User: The target is a PRC-barrel domain containing protein from Halobacteria: MAAEITEDEEGKSVVSSDGEEVGIVIDVQYGTARVEPDPGLTDELKAKVGFGDTDEESYPLQEERIEAVTDDEIRLRDDR

The starting design is an 87-residue minibinder: SSLEEQLLEFRRRMRRRLKAAIQEERRLARAEIARFQREHGGEVSEEERRRVKKAIQQRYSARWKEKKAALKAEQARVEREFARLLQ

In silico complex, binder last:
């Protein structure tokens, strides 16, 4: 179970299970982190990490996608 | 195209600036919390410690949100110019 998501998560890097940085936590709203993807991510990596194919500036990060939360990073689990 | 490459490079530069600004504010907040805990942590209740930590975090969050807004405004202005040129 991931830790409770609070404003303390703002600014953390979001990394894929393979260790690729895919975005940053740009905001936290109502316990949900919002992630702004890194520029130039491929459509394949966006889909893999759950960022939609729309042109939104940020995407909600679902708790079930979170493998670990550290002081500086949120690491995403493998897509299973 | 060269113009599309310039836009991507601009977006990457803006992301680096944004990330650096956010991460600096987070670093400063952690340092202030650590200093408080070293200097006053044994003298305050757990409830007071949580309240002070939250107040520090909120202050730095407000600072970073102002910097975020300024960087986003700059980015939007420049991207509109790129959009005109790419039409």
């Amino acid at each position: 179970m991931a830790a409770e998501i609070t404003e303390d998560e703002e600014g953390k890097s979001v990394v894929s299970s393979d260790g690729e940085e895919v975005g940053i936590v740009i905001d936290v709203q109502y316990g949900t982190a919002r992630v702004e993807p890194d520029p130039g991510l491929t459509d394949e990596l966006k889909a893999k990490v759950g960022f939609g194919d729309t042109d939104e500036e940020s995407y909600p990060l679902q708790e079930e996608r979170i493998e670990a939360v550290t002081d500086d990073e949120i690491r995403l689990r493998d897509d299973r | 195209s060269s113009l599309e490459e310039q836009l991507l490079e601009f977006r990457r530069r803006m992301r680096r600036r944004l990330k650096a600004a956010i991460q600096e504010e987070r670093r400063l907040a952690r340092a202030e919390i650590a200093r408080f805990q070293r200097e006053h942590g044994g003298e305050v209740s757990e409830e007071e410690r949580r309240r002070v930590k939250k107040a520090i975090q909120q202050r730095y969050s407000a600072r970073w949100k102002e910097k975020k807004a300024a960087l986003k405004a700059e980015q939007a202005r420049v991207e509109r110019e790129f959009a005109r040129l790419l039409q």

How does it sit on the target?

Expert: Every structure and binding effect described here is computed rather than measured. The binder lays two helices across a largely acidic surface. On the first, Arg15 forms salt bridges with target Glu36 and Asp38, Lys19 pairs with target Glu21, and Arg26 and Arg30 reach the target loop around Asp71. On the second, Trp64 and Lys68 rest against target Ile26, a hydrophobic strand residue.

User: The first candidate is W64F. Binder Trp64 hydrogen-bonds to target Glu10 besides touching Ile26. Does the variant retain, exceed or fall short of the starting design's binding?

Expert: It is predicted to fall short, and no reliable pose emerges. Phenylalanine has a smaller ring and no hydrogen-bond donor, so it may hold this patch less well.

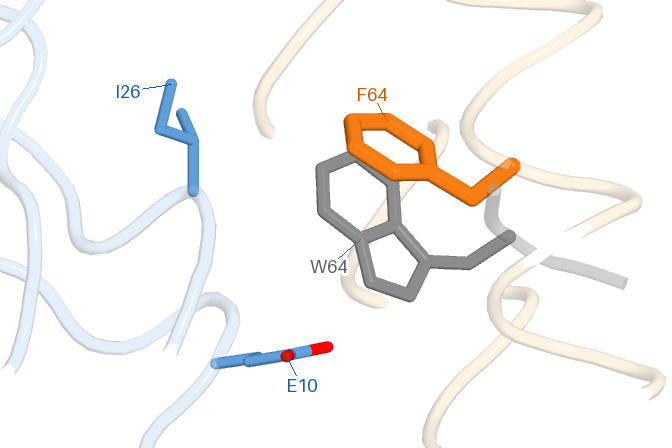
W64F near target Glu10 and Ile26, with the old side chain gray, the new one orange and target residues blue. Here and below, any dashes link polar atoms that lie close in one sampled model; the discussion ignores those that don't recur across predictions.

User: Binder Gln57, on the second helix, only grazes target Asp8. Is Q57W likely to strengthen binding?

Expert: No, it is predicted to weaken it greatly. The binder's placement becomes uncertain, perhaps because a bulky indole fits poorly beside the target's acidic helix.

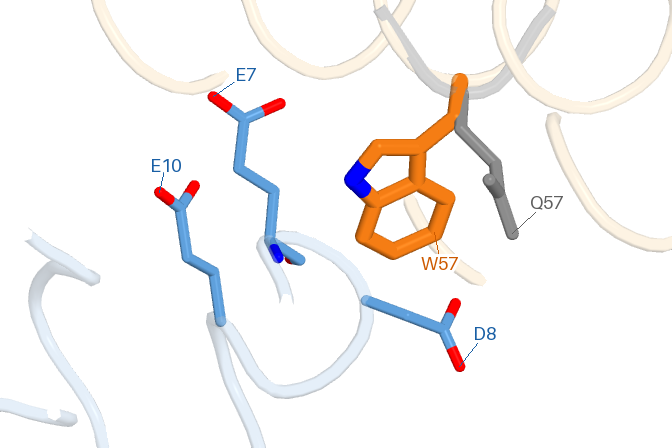
Q57W laid onto the earlier pose, near target Glu7, Asp8 and Glu10.

User: Further along that helix, Lys72 forms a salt bridge with target Glu36. Should K72R be considered a gain-of-binding variant?

Expert: No, it loses predicted binding and has no dependable pose. Arginine keeps the positive charge, so the contacts do not explain the loss.

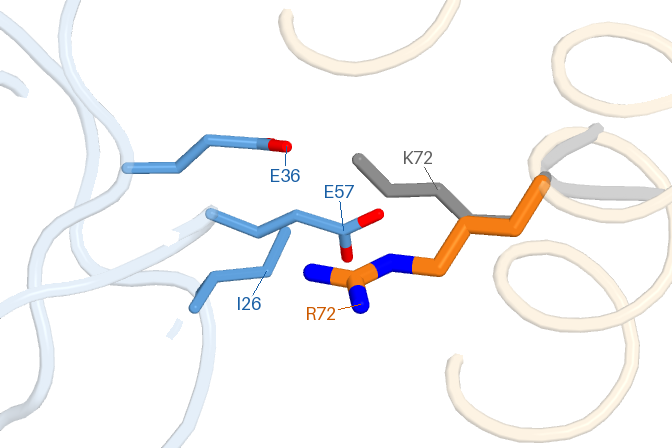
K72R laid onto the earlier pose, near target Ile26, Glu36 and Glu57.

User: Binder Arg30 hydrogen-bonds to the backbone of target Asp71 and pairs with Asp72. Is R30D enhancing, neutral or detrimental for affinity?

Expert: Strongly detrimental, by prediction, with no clear docking. A carboxylate here would probably repel the target's aspartates.

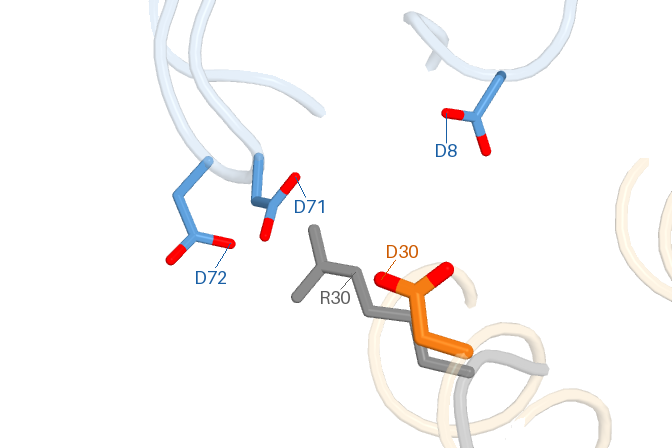
R30D laid onto the earlier pose, near target Asp8, Asp71 and Asp72.

User: L8M+L18F+R30H changes that same arginine along with first-helix Leu8 and Leu18, which touch target Pro39 and Ile26 respectively. Does it weaken or strengthen the association?

Expert: It sharply weakens the modelled association and leaves the pose unresolved. Short, mostly neutral histidine may serve the acidic loop poorly, but the mutations cannot be judged separately.

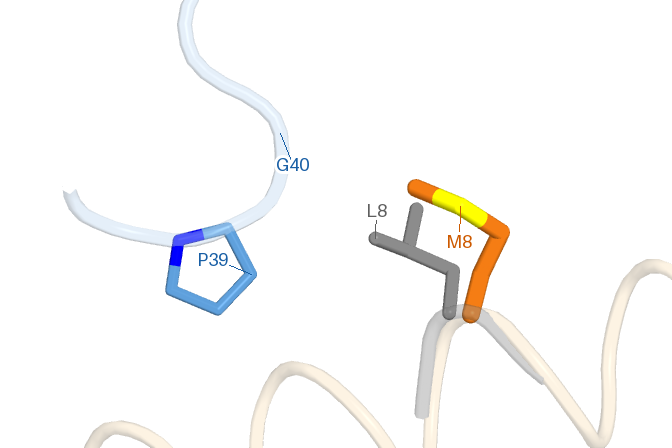
L8M laid onto the earlier pose, near target Pro39 and Gly40.

User: Binder Ile22, on the first helix, lies against target Gly11. Is I22L a weaker or stronger partner?

Expert: Much weaker, the prediction suggests, and without a settled pose. Glycine allows a close approach to the target's backbone, where even moving a side-chain branch might spoil the fit.

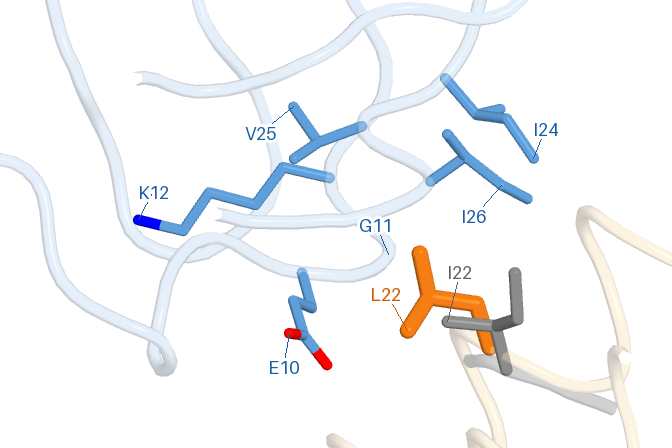
I22L laid onto the earlier pose, near target Gly11, Ile24 and Ile26.

User: Next is R26Y+Q57R+W64R. Binder Arg26 hydrogen-bonds to the target backbone at Asp8, Glu10 and Asp71, close to the like-charged Lys12. Binder Gln57 skims target Asp8, and binder Trp64 meets target Glu10 and Ile26. Does this retain, exceed or fall short of the starting binding?

Expert: It falls far short in the prediction, with no trustworthy placement. Losing the arginine's backbone bonds or the tryptophan's ring could contribute. The starting sequence remains the working design.

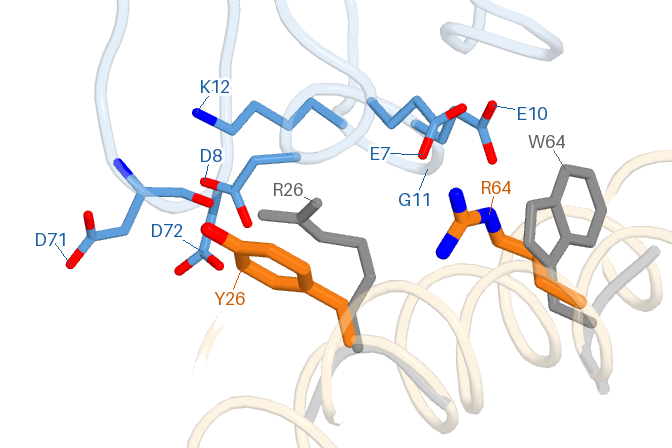
R26Y and W64R laid onto the earlier pose, near target Asp8, Glu10, Lys12 and Asp71.

User: Back at binder Arg30, beside target Asp71 and Asp72, is R30K likely to strengthen binding?

Expert: Yes, a gain is predicted. Lys30 forms a salt bridge with target Asp71. Elsewhere, binder Arg26 gains one with target Asp8, while binder Trp64 slips off target Ile26. Lysine may fit the loop more easily while keeping the charge that aspartate and histidine give up. R30K enters the working design.

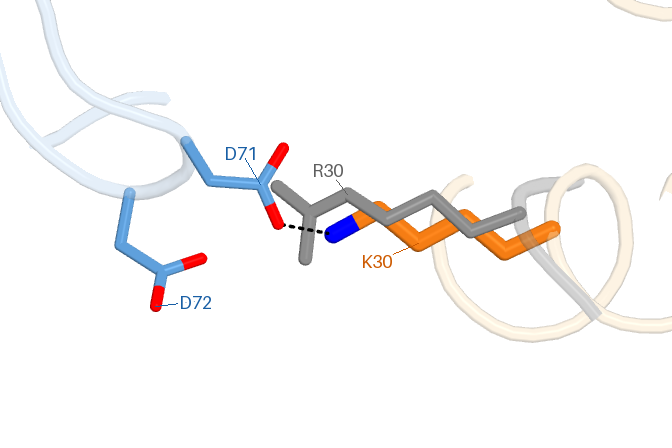
R30K beside target Asp71 and Asp72.

User: Binder Arg15 touches target Ile24 and Pro39, bonds to the backbone of Glu36 and Pro37, and pairs with Glu36 and Asp38. Binder Lys30 holds target Asp71, and second-helix Lys65 brushes target Glu10 and Asp27. Is R15K+K30N+K65R a gain-of-binding variant?

Expert: No, computed binding drops steeply, and no convincing pose remains. Lysine may not reproduce Arg15's hydrogen-bond network, and asparagine removes the charge at binder position 30, though neither effect is isolated.

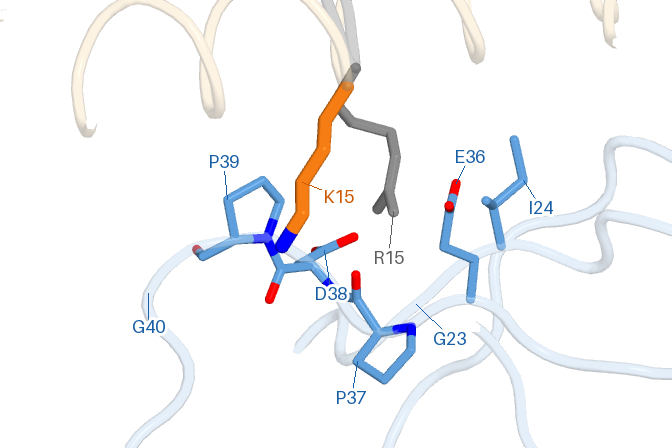
R15K laid onto the earlier pose, near target Ile24, Glu36, Asp38 and Pro39.

User: In the working design, Trp64 leans on target Glu10 and hydrogen-bonds to it. How would you classify W64F here: enhancing, neutral or detrimental?

Expert: Highly detrimental to predicted affinity. The pose is again uncertain, and the smaller ring probably cannot replace the indole's contacts.

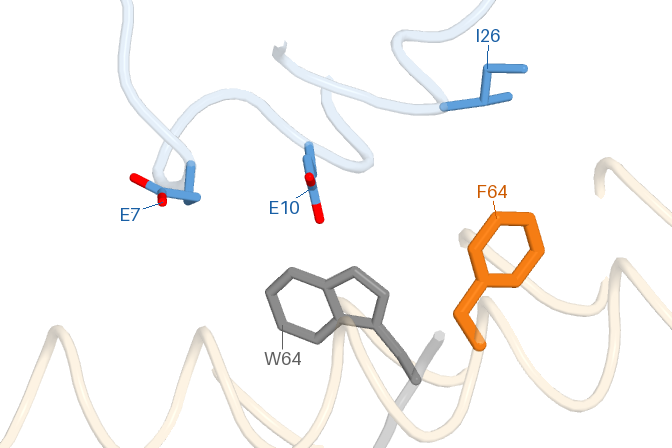
W64F beside target Glu7, Glu10 and Ile26.

User: Binder Lys68 lies against target Ile26 and hydrogen-bonds to its backbone. Does K68R weaken or strengthen the association?

Expert: It strengthens the modelled association. Arg68 stays against target Ile26 and forms salt bridges with Glu36 and Glu57, plausibly because its broad guanidinium group can span the carboxylates. Binder Lys19 trades target Ser13 for Asp38, binder Ile22 gains target Ile24, and binder Arg26 releases target Asp8. K68R joins R30K in the working design.

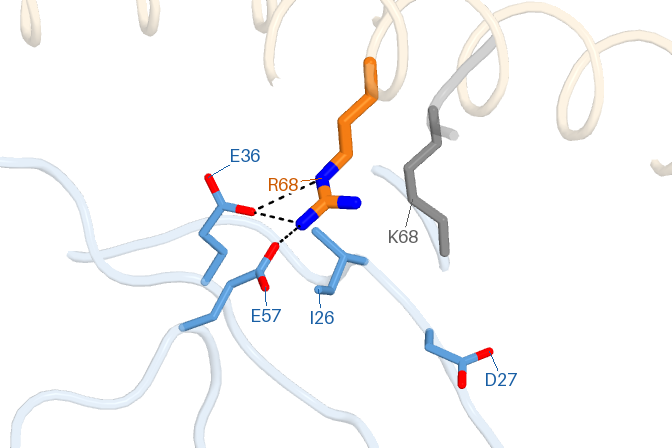
K68R beside target Ile26, Asp27, Glu36 and Glu57.

User: Binder Lys30 now pairs with target Asp72, and binder Lys65 with target Glu10. Binder Trp64 covers target Glu10, Gly11 and Ile26. Does K30H+W64Y+K65W retain, exceed or fall short of the working design's binding?

Expert: It is expected to fall far short, and cannot be placed reliably. Removing positive charges from an acidic interface while shrinking the ring at binder position 64 is a plausible combined cause.

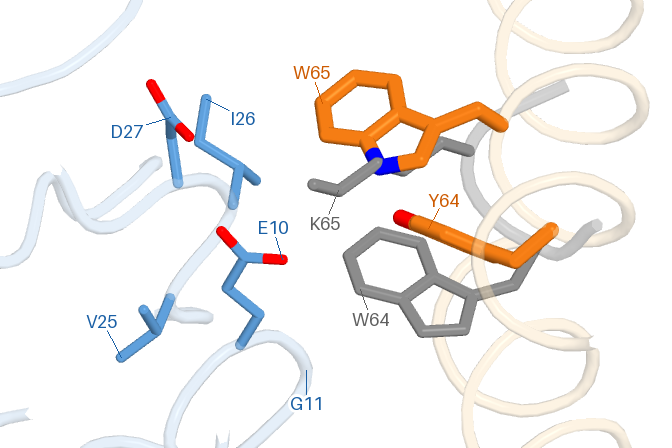
K65W and W64Y laid onto the earlier pose, near target Glu10, Gly11, Ile26 and Asp27.

User: Binder Lys19 pairs with target Glu21 and Asp38 and touches Ile24. Binder Arg68 and Lys72 each pair with target Glu36 and Glu57. Is K19A+R68K+K72S likely to strengthen binding?

Expert: No, a large loss is predicted. The binder shifts, and its Leu8 and Arg11 leave target Pro39. Ala19 keeps only target Ile24, Lys68 turns to target Glu10 and Asp27, and Ser72 makes no lasting contact. Together, the lost salt bridges probably help hold the working design in position.

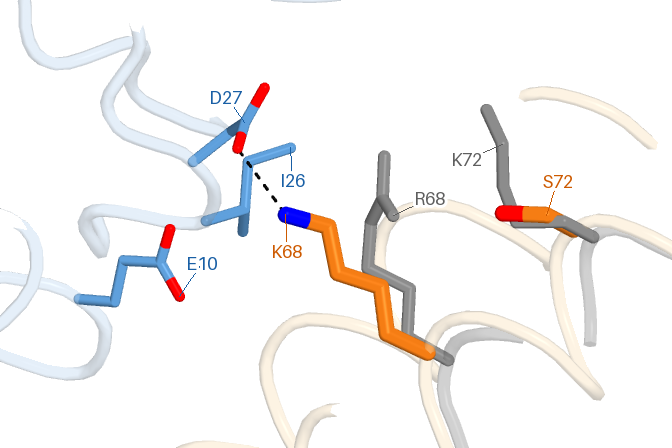
R68K and K72S near target Glu10, Ile26 and Asp27, with the old binder laid onto the new pose.

User: First-helix Arg12 grazes target Pro39 and Gly40. Binder Arg26 bonds to the target backbone at Glu10 and Asp71 and pairs with Asp72, while binder Arg68 bridges target Glu36 and Glu57. Should R12M+R26Q+R68H count as a gain of binding?

Expert: No, it loses computed binding. Met12 still skims target Pro39, Gln26 bonds to the target backbone at Glu7 and Glu10, and His68 hydrogen-bonds to target Glu36. Binder Lys19 and Lys30 also lose salt bridges. Neutral hydrogen bonds may be poor substitutes for charge pairs here.

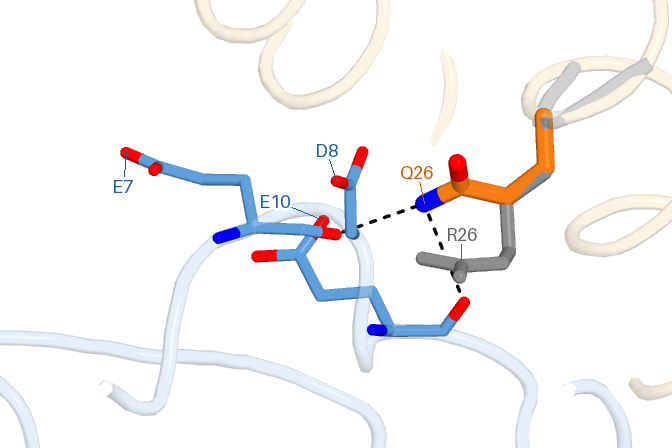
R26Q near target Glu7, Asp8 and Glu10, with the old binder laid onto the new pose.

User: Binder Leu18 now rests on target Ile24. Is L18I a weaker or stronger partner?

Expert: Weaker, it appears from the prediction. Ile18 has no stable target contact, and binder Lys19 loses target Asp38. Branching nearer the backbone may leave the side chain unable to reach the surface.

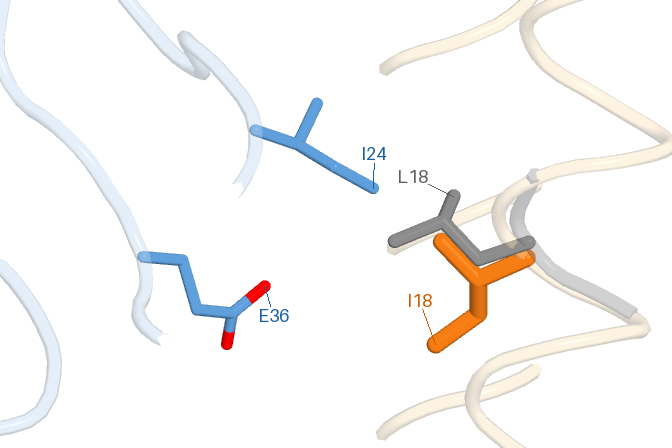
L18I beside target Ile24 and Glu36.

User: With binder Trp64 now covering target Glu10, Gly11 and Ile26, does W64F retain, exceed or fall short of the working design's binding?

Expert: Its predicted binding falls far short. Phe64 keeps only target Ile26, and binder Leu18 and Ile22 both lose target Ile24. Despite some new contacts elsewhere, the smaller ring seems to loosen the hydrophobic packing.

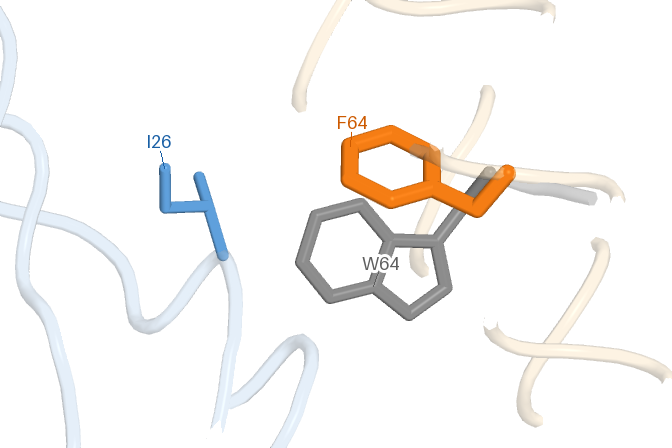
W64F near target Ile26, with the old binder laid onto the new pose.

User: R15F+W64F+R80A includes that same mutation. Binder Arg15 touches target Ile24, Asp38 and Pro39, pairs with Glu36 and Asp38, and bonds to the Pro37 backbone. Second-helix Arg80 has no persistent target contact. Is the combination enhancing, neutral or detrimental?

Expert: Enhancing, by prediction. Phe15 lies across target Gly23, Ile24 and the stretch from Glu36 to Pro39. Phe64 touches target Ile26, Ala80 stays off the interface, and binder Gln23 gains a hydrogen bond to the backbone of target Gly11. A surface of glycine, isoleucine and proline could suit an aromatic ring, but no candidate isolates R15F. Since W64F alone is unfavorable, the gain presumably depends on one or both of its companions. All three enter the working design.

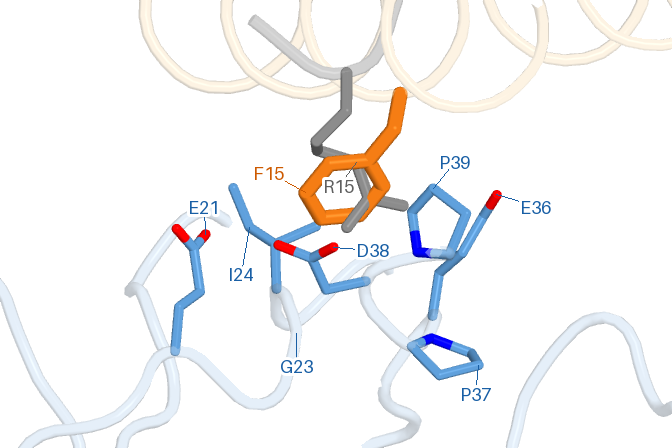
R15F beside target Gly23, Ile24, Glu36, Pro37, Asp38 and Pro39.

User: F15W+H40Y+K54R enlarges the ring on that patch. First-helix His40 has no regular target contact, and second-helix Lys54 just brushes target Glu7. Is this a weaker or stronger partner?

Expert: Apparently neither, as predicted binding is about the same. Trp15 covers the same patch, reaches target Glu21 and bonds to the target backbone at Glu36 and Pro37. Binder Tyr40 and Arg54 make no lasting contact. Binder Lys19 loses target Ile24, which might offset the additions. These mutations are not carried forward.

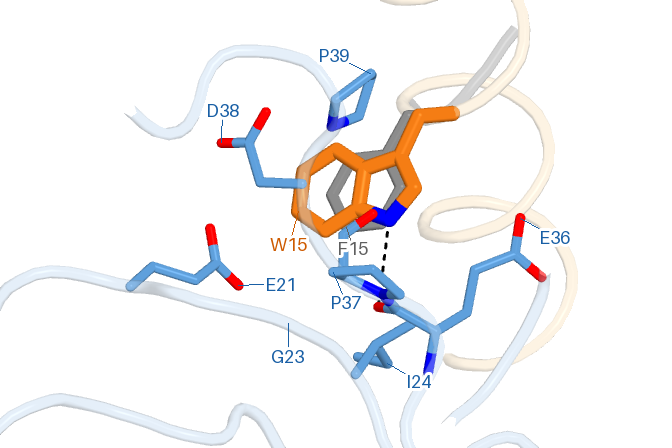
F15W beside target Glu21, Gly23, Ile24 and Glu36 through Pro39.

User: Which design comes out best overall?

Expert: The one carrying R15F+R30K+W64F+K68R+R80A, which has a confidently modelled interface and far better predicted binding than the start. Its sequence is: SSLEEQLLEFRRRMFRRLKAAIQEERRLAKAEIARFQREHGGEVSEEERRRVKKAIQQRYSARFKEKRAALKAEQARVEAEFARLLQ

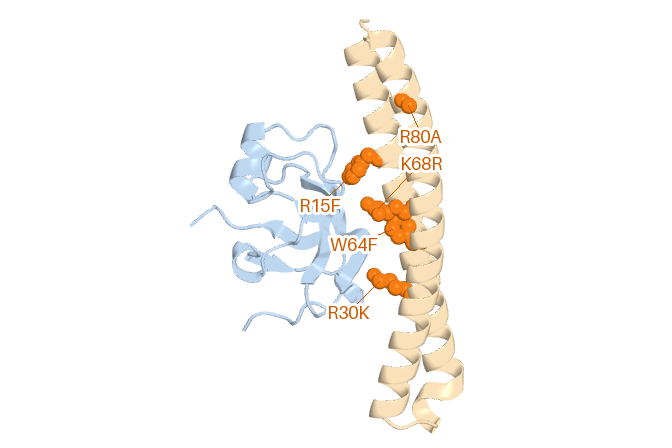
The final complex, with the target pale blue, the binder pale orange and side chains that differ from the start as orange spheres.

User: What does this target want from a binder?

Expert: The predictions favor a closely fitted hydrophobic center surrounded by positive charges. In the center, they favor binder Ile22 against target Gly11, Ile24 and Ile26, with binder Leu18 nearby. An aromatic ring at binder position 15 suits the target patch around Gly23 and Pro39, although it appears only alongside other mutations. Binder position 64 favors an aromatic ring over target Ile26: tryptophan wins every single-mutation comparison, and phenylalanine comes out ahead only together with R15F+R80A.

Around that center, binder Lys19 meets target Glu21, binder Arg26 bonds to the target backbone, and binder Lys65 pairs with target Glu10 and Asp27. Binder Arg68 and Lys72 both engage target Glu36, with the arginine also reaching target Glu57. The choice of cation matters, since arginine is favored at binder position 68 but lysine at 72 and 30, even though Lys30 has no steady contact in the final model.

The predictions argue against an acid at binder position 30, tryptophan at 57, removing several interface charges together, and treating leucine and isoleucine as interchangeable at 18 or 22.